# Nanobody design against a Vagococcus HicB-like antitoxin

The target is a Vagococcus protein containing a HicB-like antitoxin domain, and the sequence shown may be only part of it.

Target sequence: MVVEYVALFKKKEDQYIVSFPDIPDPTTEGESLESAKLNAIECLKFSLSSEKKLPKSSEMDTLEGKYHQYILSLIQVEL

Starting nanobody (VHH): QVQLQESGGGLVEAGGSLRLSCLGSGLTSSIYLMGWFRQAPGKEREFVASIRWDDGSTNYADSVKGRFTISRDNAKNTVYLQMSSLKPEDTAVYYCAGLPRGRPDVWGQGTQVTVSS

Structure prediction before any mutation:
């Protein structure tokens, strides 16, 4: 089963910090945007393993309007 | 600040058992989810099992259900993976991982498990 969630990327110093608007607790990071995206996939898999029901995912357009300061990317994971 | 160290890996014959341990050190009080992943040569790292710290609820990948058990010892900041009925396809580097609130995920360095036929 493939699910997808938007991840927010914020550059701080020499790292990208990753968070998920639809999933309040998990965070990860990477030294580059590419490595941060890979880490986001693993982090999302880990977080979702603890969920009996998958959280509802928001649309990219809605989140782009809300999170202007961030780089946004759609992260797909196979469960 | 948070460090995870796996132990207990090794070589075992098919059908055998191993118990992996993951010791957490540092500022571990905010960790709400602990788990195990594994990576076989040439494959992506895959989820194995998780345990929630608050209520102890567990989840398992389908490939290990009924054979592996995750458990914890809060007093020792330790998570265990009891593996039984091991198969050659369980051969991998096993990683312990944790999710702290408000901080990035943490990962151990991994421990090798090799199951011979």
């Amino acid at each position: 089963m493939v699910v997808e969630y938007v991840a927010l990327f914020k550059k701080k110093e020499d790292q990208y910090i990753v968070s998920f608007p639809d999933i309040p607790d998990p965070t990860t990071e990477g030294e580059s945007l590419e490595s941060a995206k890979l880490n986001a996939i693993e982090c999302l898999k880990f977080s979702l393993s603890s969920e009996k029901k998958l959280p509802k995912s928001s649309e990219m357009d809605t989140l782009e309007g809300k999170y202007h300061q961030y780089i946004l990317s759609l992260i797909q994971v196979e469960l | 600040q948070v460090q995870l160290q796996e132990s207990g890996g090794g070589l075992v014959e098919a059908g055998g058992s191993l118990r992996l341990s993951c010791l957490g050190s540092g500022l571990t009080s905010s960790i709400y989810l602990m788990g195990w992943f594994r990576q076989a040569p040439g494959k992506e790292r895959e989820f194995v099992a998780s345990i929630r710290w608050d209520d102890g609820s567990t989840n398992y990948a389908d490939s290990v259900k009924g054979r592996f058990t995750i458990s914890r010892d809060n007093a020792k900041n330790t998570v265990y993976l009891q593996m039984s009925s091991l198969k050659p396809e369980d051969t991998a580097v096993y990683y312990c991982a944790g999710l702290p609130r408000g901080r990035p995920d943490v990962w151990g360095q991994g421990t090798q498990v090799t199951v011979s036929s």

The site comprises a helical stretch of the target from Asn39 to Ser50, the loop residues Glu51 and Lys52, and a loop and strand from Asp25 to Glu29. Numbering is sequential along each chain, without an antibody scheme. All structures and binding effects here are computed, and none is measured.

## 1. p.Pro100Ile

Binding-wise, the p.Pro100Ile mutant is predicted to be improved, and it becomes the working design. Both residues at this CDR3 position only graze target Asp25, so contacts do not explain the gain. Removing proline may let the loop settle more comfortably.

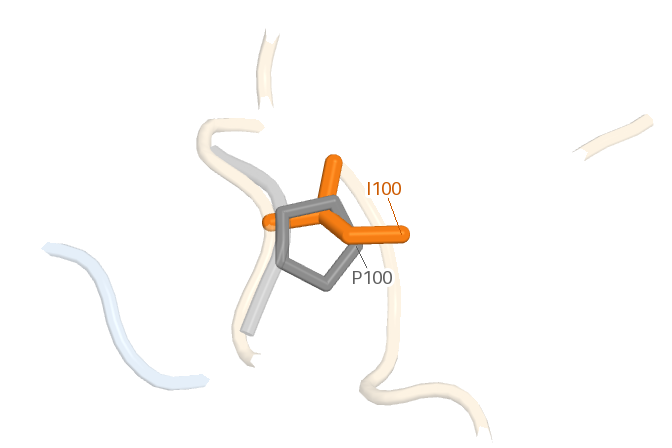
Close-up of p.Pro100Ile, old side chain gray and new orange, with no target residue (blue in other close-ups) near enough to draw. Only one of the repeated predictions is pictured each time, with dashes for its possible hydrogen bonds; only those that persist from model to model count as bonds in the text.

## 2. p.Arg52Lys and p.Asp105Val

Together, p.Arg52Lys and p.Asp105Val likely make a tighter binder, and both are kept. In CDR2, Arg52 rests against target Ser50, whereas lysine forms a salt bridge with target Glu51. In CDR3, Asp105 hydrogen-bonds to target Thr27 and Thr28, whereas valine lies against target Glu42 and Phe46.

The pose shifts: binder Ser50 switches its hydrogen bond from target Ser49 to target Ser50, and binder Arg45 loses its salt bridge with target Glu42. Valine plausibly suits this partly nonpolar, partly acidic surface better than aspartate, but this mutant cannot separate the two changes.

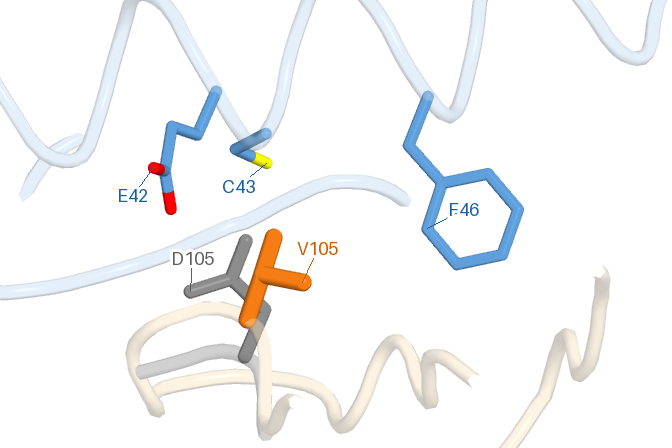
Close-up of p.Asp105Val with target Glu42, Cys43 and Phe46, the old binder laid onto the new pose.

## 3. p.Gly35Thr

The p.Gly35Thr mutant's affinity probably sinks far below the working design's, and the change is dropped. CDR1 Gly35 just brushes target Phe46, while threonine makes no lasting contact. Binder Ser50, Thr58 and Asn59 also lose hydrogen bonds to target Ser50 and Lys52. A side chain here may disturb the fit around Phe46 and dislodge CDR2.

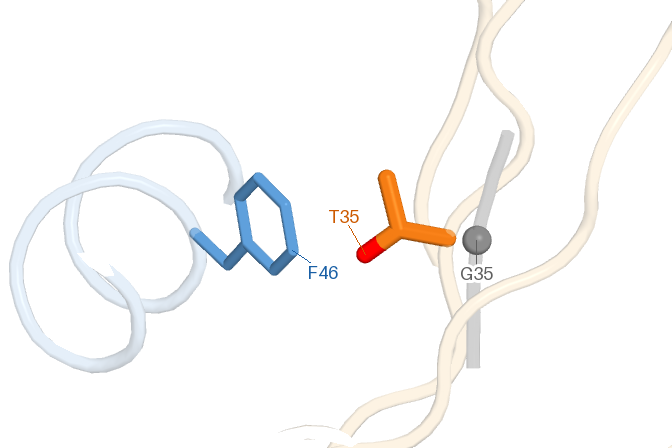
Close-up of p.Gly35Thr with target Phe46.

## 4. p.Asp54Arg and p.Arg103Leu

With p.Asp54Arg and p.Arg103Leu, predicted binding is essentially unchanged, and neither is kept. CDR2 position 54 has no stable contact before or after. CDR3 position 103 hydrogen-bonds to target Thr28 through its backbone, which leucine can do as well as arginine. Binder Tyr32 trades contact with target Pro26 for a hydrogen bond to target Glu51.

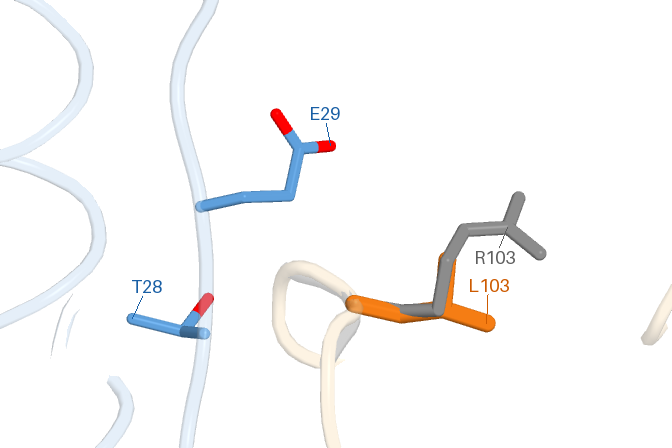
Close-up of p.Arg103Leu with target Thr28 and Glu29.

## 5. p.Asp54Arg

Alone, p.Asp54Arg likely makes the binder neither tighter nor looser, and it is set aside. Neither side chain engages the target, so the reversed charge apparently has no partner to act on.

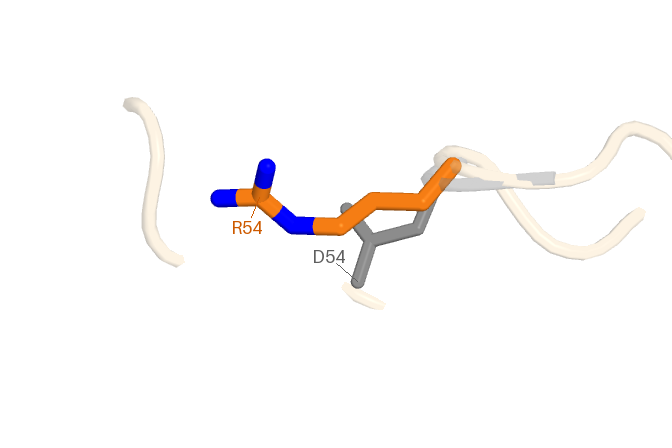
Close-up of p.Asp54Arg, with no target residue near enough to draw.

## 6. p.Trp53Ser

The p.Trp53Ser mutant's affinity probably rises above the working design's, and the change is carried forward. Neither residue at this CDR2 position holds a contact with the target, so the effect seems indirect. Binder Phe47 gains contact with target Phe46, binder Val105 moves from Phe46 to target Cys43, and binder Tyr32 leaves target Pro26. Shedding the bulky ring may allow a better seating on the helix.

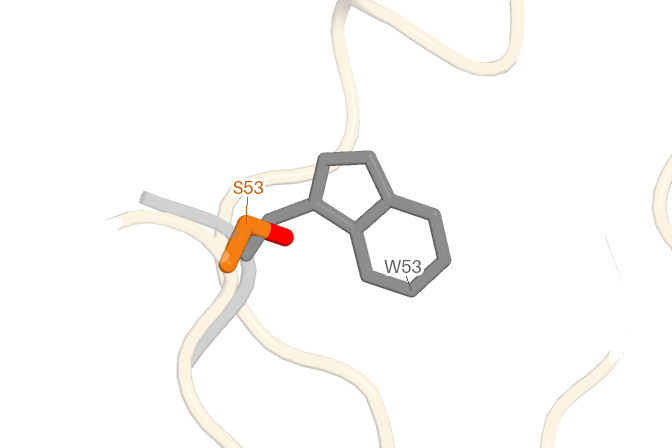
Close-up of p.Trp53Ser, with no target residue near enough to draw.

## 7. p.Met34Ile

Modelled binding of the p.Met34Ile mutant is about the same, so methionine stays. Both CDR1 residues only skim target Phe46. This position usually faces a nanobody's core, which may explain why a hydrophobic swap matters little.

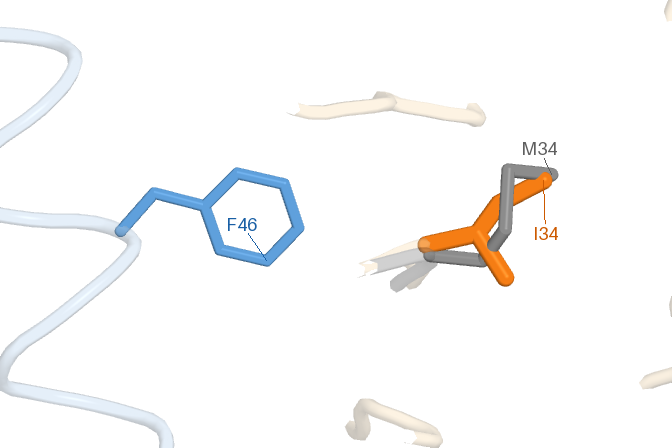
Close-up of p.Met34Ile with target Phe46.

## 8. p.Thr58Ala

The p.Thr58Ala change likely leaves the binder about as tight as the working design, and it is not adopted. CDR2 Thr58 makes a backbone hydrogen bond to target Lys52, which alanine only faintly contacts. That bond appears dispensable.

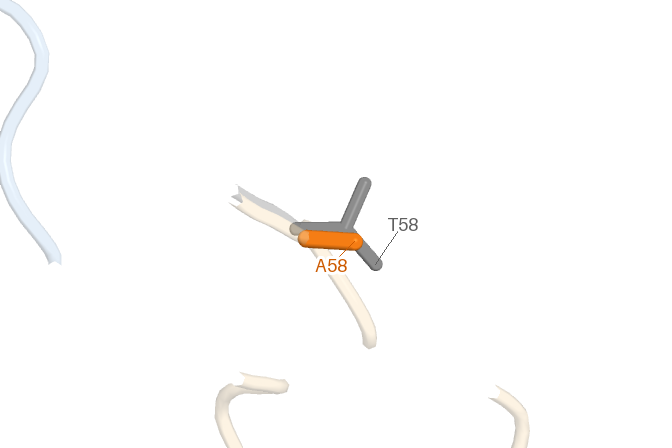
Close-up of p.Thr58Ala, with no target residue near enough to draw.

## 9. p.Lys52Arg

The p.Lys52Arg mutant's affinity probably stays level with the working design's, so lysine remains. The restored arginine forms a salt bridge with target Asp25 in place of lysine's with target Glu51, and binder Phe47 loses touch with target Phe46. Either basic residue finds an acidic partner. This suggests that Val105 drove the gain in mutant 2, although binder position 53 has changed since then.

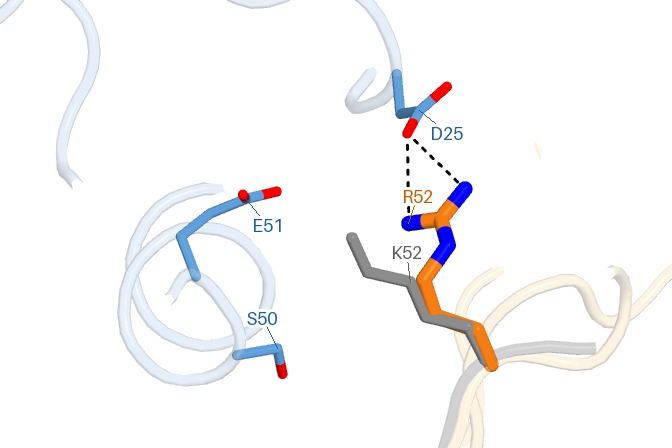
Close-up of p.Lys52Arg with target Asp25, Ser50 and Glu51.

## 10. p.Gly35Lys and p.Arg103Asn

With p.Gly35Lys and p.Arg103Asn, predicted binding is severely impaired, and both are dropped. Unlike glycine, binder Lys35 presses against target Phe46 and hydrogen-bonds to its backbone and to target Ser49. Binder Asn103 keeps the backbone bond to target Thr28 but lacks the salt bridge that Arg103 now makes with target Glu29.

Binder Leu33, Arg45 and Phe47 lose contacts on the helix, and binder Asp54 comes near the like-charged target Asp25. Given mutant 3, crowding at position 35 is a plausible cause despite the new bonds, but the lost salt bridge may contribute.

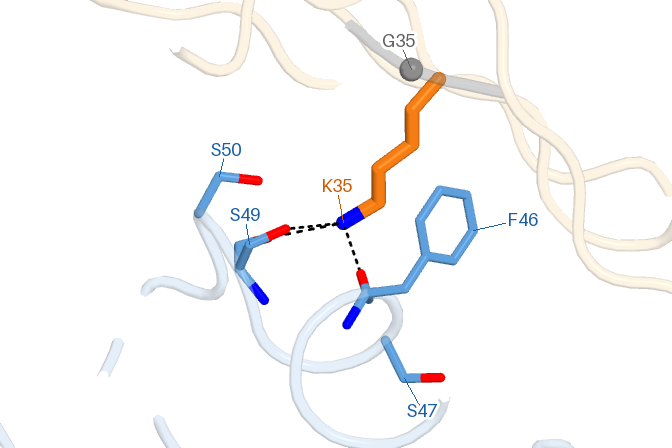
Close-up of p.Gly35Lys with target Phe46, Ser47, Ser49 and Ser50.

## 11. p.Asn59His

The p.Asn59His change likely makes the binder no tighter and no looser, and it is left out. CDR2 Asn59 touches target Ser50 and hydrogen-bonds to target Lys52 and the backbone of target Ser49. Histidine instead leans on target Ser50 and Glu51, and binder Thr58 loses its bond to target Lys52. The ring's contact may offset the lost hydrogen bonds.

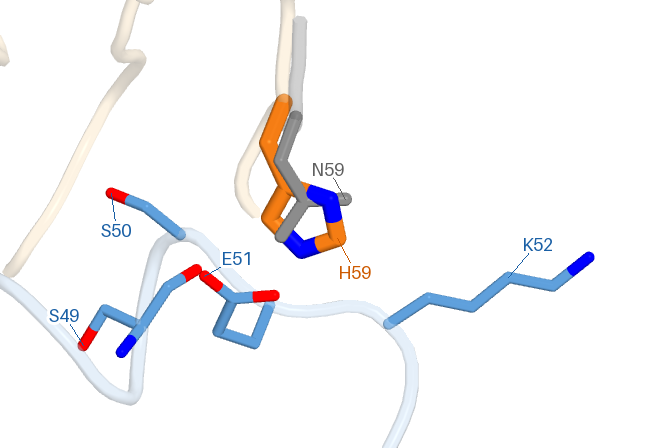
Close-up of p.Asn59His with target Ser49, Ser50, Glu51 and Lys52.

## 12. p.Leu99Ala

The p.Leu99Ala mutant's affinity probably holds level, and leucine is retained. CDR3 Leu99 covers target Cys43, Phe46 and Ser47, while alanine reaches only Phe46. Binder Val105 regains contact with that ring, perhaps compensating for the smaller side chain.

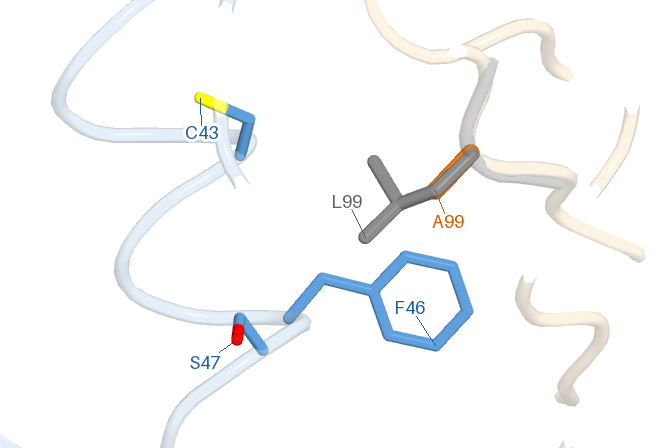
Close-up of p.Leu99Ala with target Cys43, Phe46 and Ser47.

## 13. p.Ser50His

Binding-wise, the p.Ser50His mutant is predicted to be strongly impaired, and it is discarded. CDR2 Ser50 hydrogen-bonds to target Ser50, whereas histidine sits against target Phe46. Binder Leu33, Phe47 and Thr58 lose their respective contacts with target Ser50, Phe46 and Lys52. The ring seems too large for a close fit against the helix.

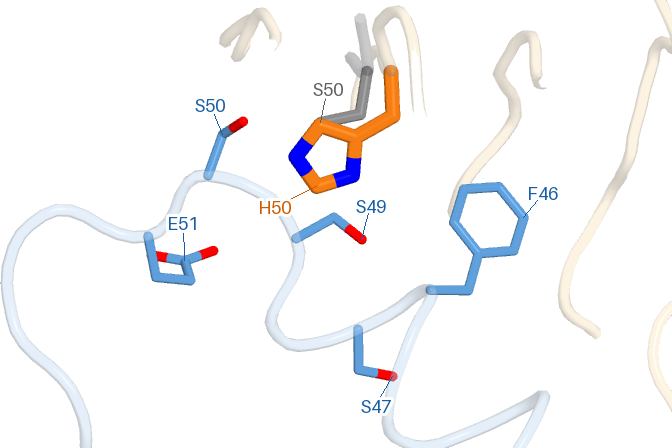
Close-up of p.Ser50His with target Phe46, Ser47, Ser49, Ser50 and Glu51.

## 14. p.Leu33Glu and p.Arg101Asp

Together, p.Leu33Glu and p.Arg101Asp likely make a far looser binder, and neither is kept. In the working design, CDR1 Leu33 lies against target Phe46 and Ser50, and CDR3 Arg101 forms a salt bridge with target Asp25. The mutant cannot be placed reliably, so its contacts are unknown. Either a charge beside the aromatic ring or repulsion from Asp25 could be responsible.

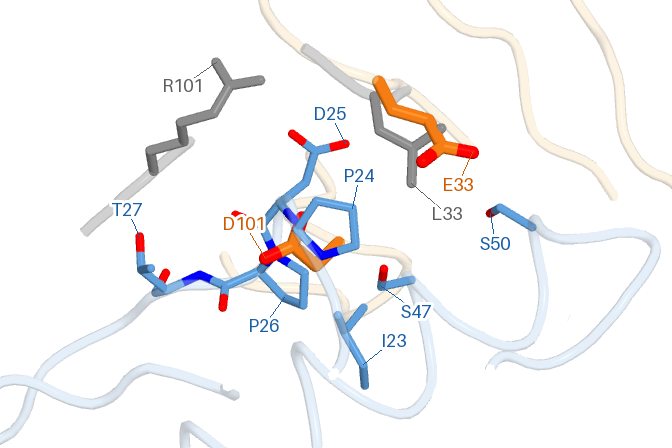
Close-up of p.Leu33Glu and p.Arg101Asp laid onto the earlier pose, with target residues including Asp25, Ser47 and Ser50.

## 15. p.Ser50His and p.Ala97Gln

With p.Ser50His and p.Ala97Gln, affinity probably falls far below the working design's, and both are dropped. The changes replace CDR2 Ser50, which bonds to target Ser50, and CDR3 Ala97, which sits against target Phe46. The resulting pose is too uncertain to interpret. Glutamine may add crowding, but histidine alone already brings a large predicted loss.

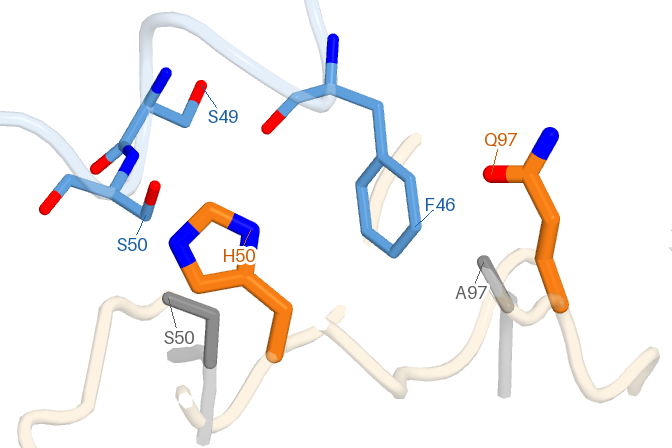
Close-up of p.Ser50His and p.Ala97Gln with target Phe46, Ser49 and Ser50.

## 16. p.Met34Val

Predicted binding of the p.Met34Val mutant is roughly unchanged, and methionine stays. Valine likewise only grazes target Phe46, though binder Phe47 loses contact with that ring. As with isoleucine, this CDR1 position seems to tolerate a hydrophobic substitute.

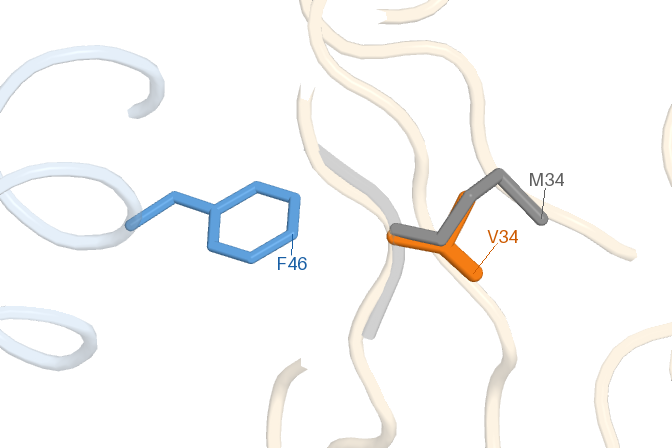
Close-up of p.Met34Val with target Phe46.

## The resulting design

The best design is mutant 6, carrying p.Arg52Lys, p.Trp53Ser, p.Pro100Ile and p.Asp105Val. Its predicted binding is far better than the starting nanobody's, and its interface is modelled with confidence.

Final sequence: QVQLQESGGGLVEAGGSLRLSCLGSGLTSSIYLMGWFRQAPGKEREFVASIKSDDGSTNYADSVKGRFTISRDNAKNTVYLQMSSLKPEDTAVYYCAGLIRGRPVVWGQGTQVTVSS

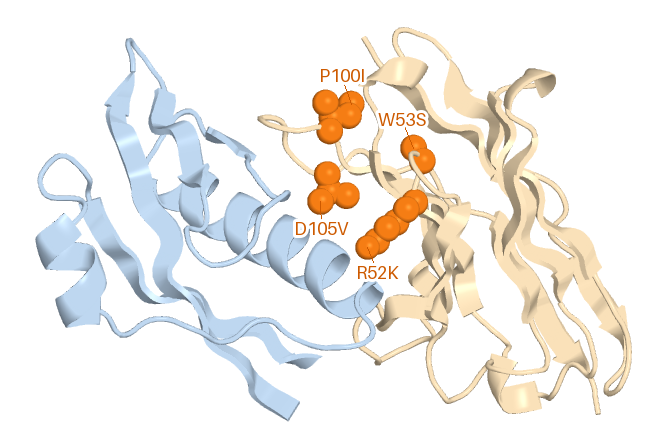
The whole final complex, with the target pale blue, the binder pale orange and side chains that differ from the start as orange spheres.

## What this target wants

The predictions favor a nonpolar cradle for target Phe46, formed by binder Leu33, Phe37, Phe47, Ala97 and Leu99, with Val105 against target Glu42 and Cys43. Alanine also serves at position 99. Close to the helix, they favor glycine at binder position 35 and a small hydrogen-bonding serine at 50.

Around this center, the modelled interface pairs basic binder residues with target acids: lysine or arginine at 52 with Glu51 or Asp25, Arg101 with Asp25, and Arg103 with Glu29. The CDR3 backbone bonds to target Thr27 and Thr28. Serine at binder position 53 and isoleucine at 100 appear to help indirectly, while positions 34, 54, 58 and 59 tolerate the changes tried.

The predictions argue against larger side chains at binder positions 35 and 50, even ones that add contacts, and against making 33 and 101 acidic together.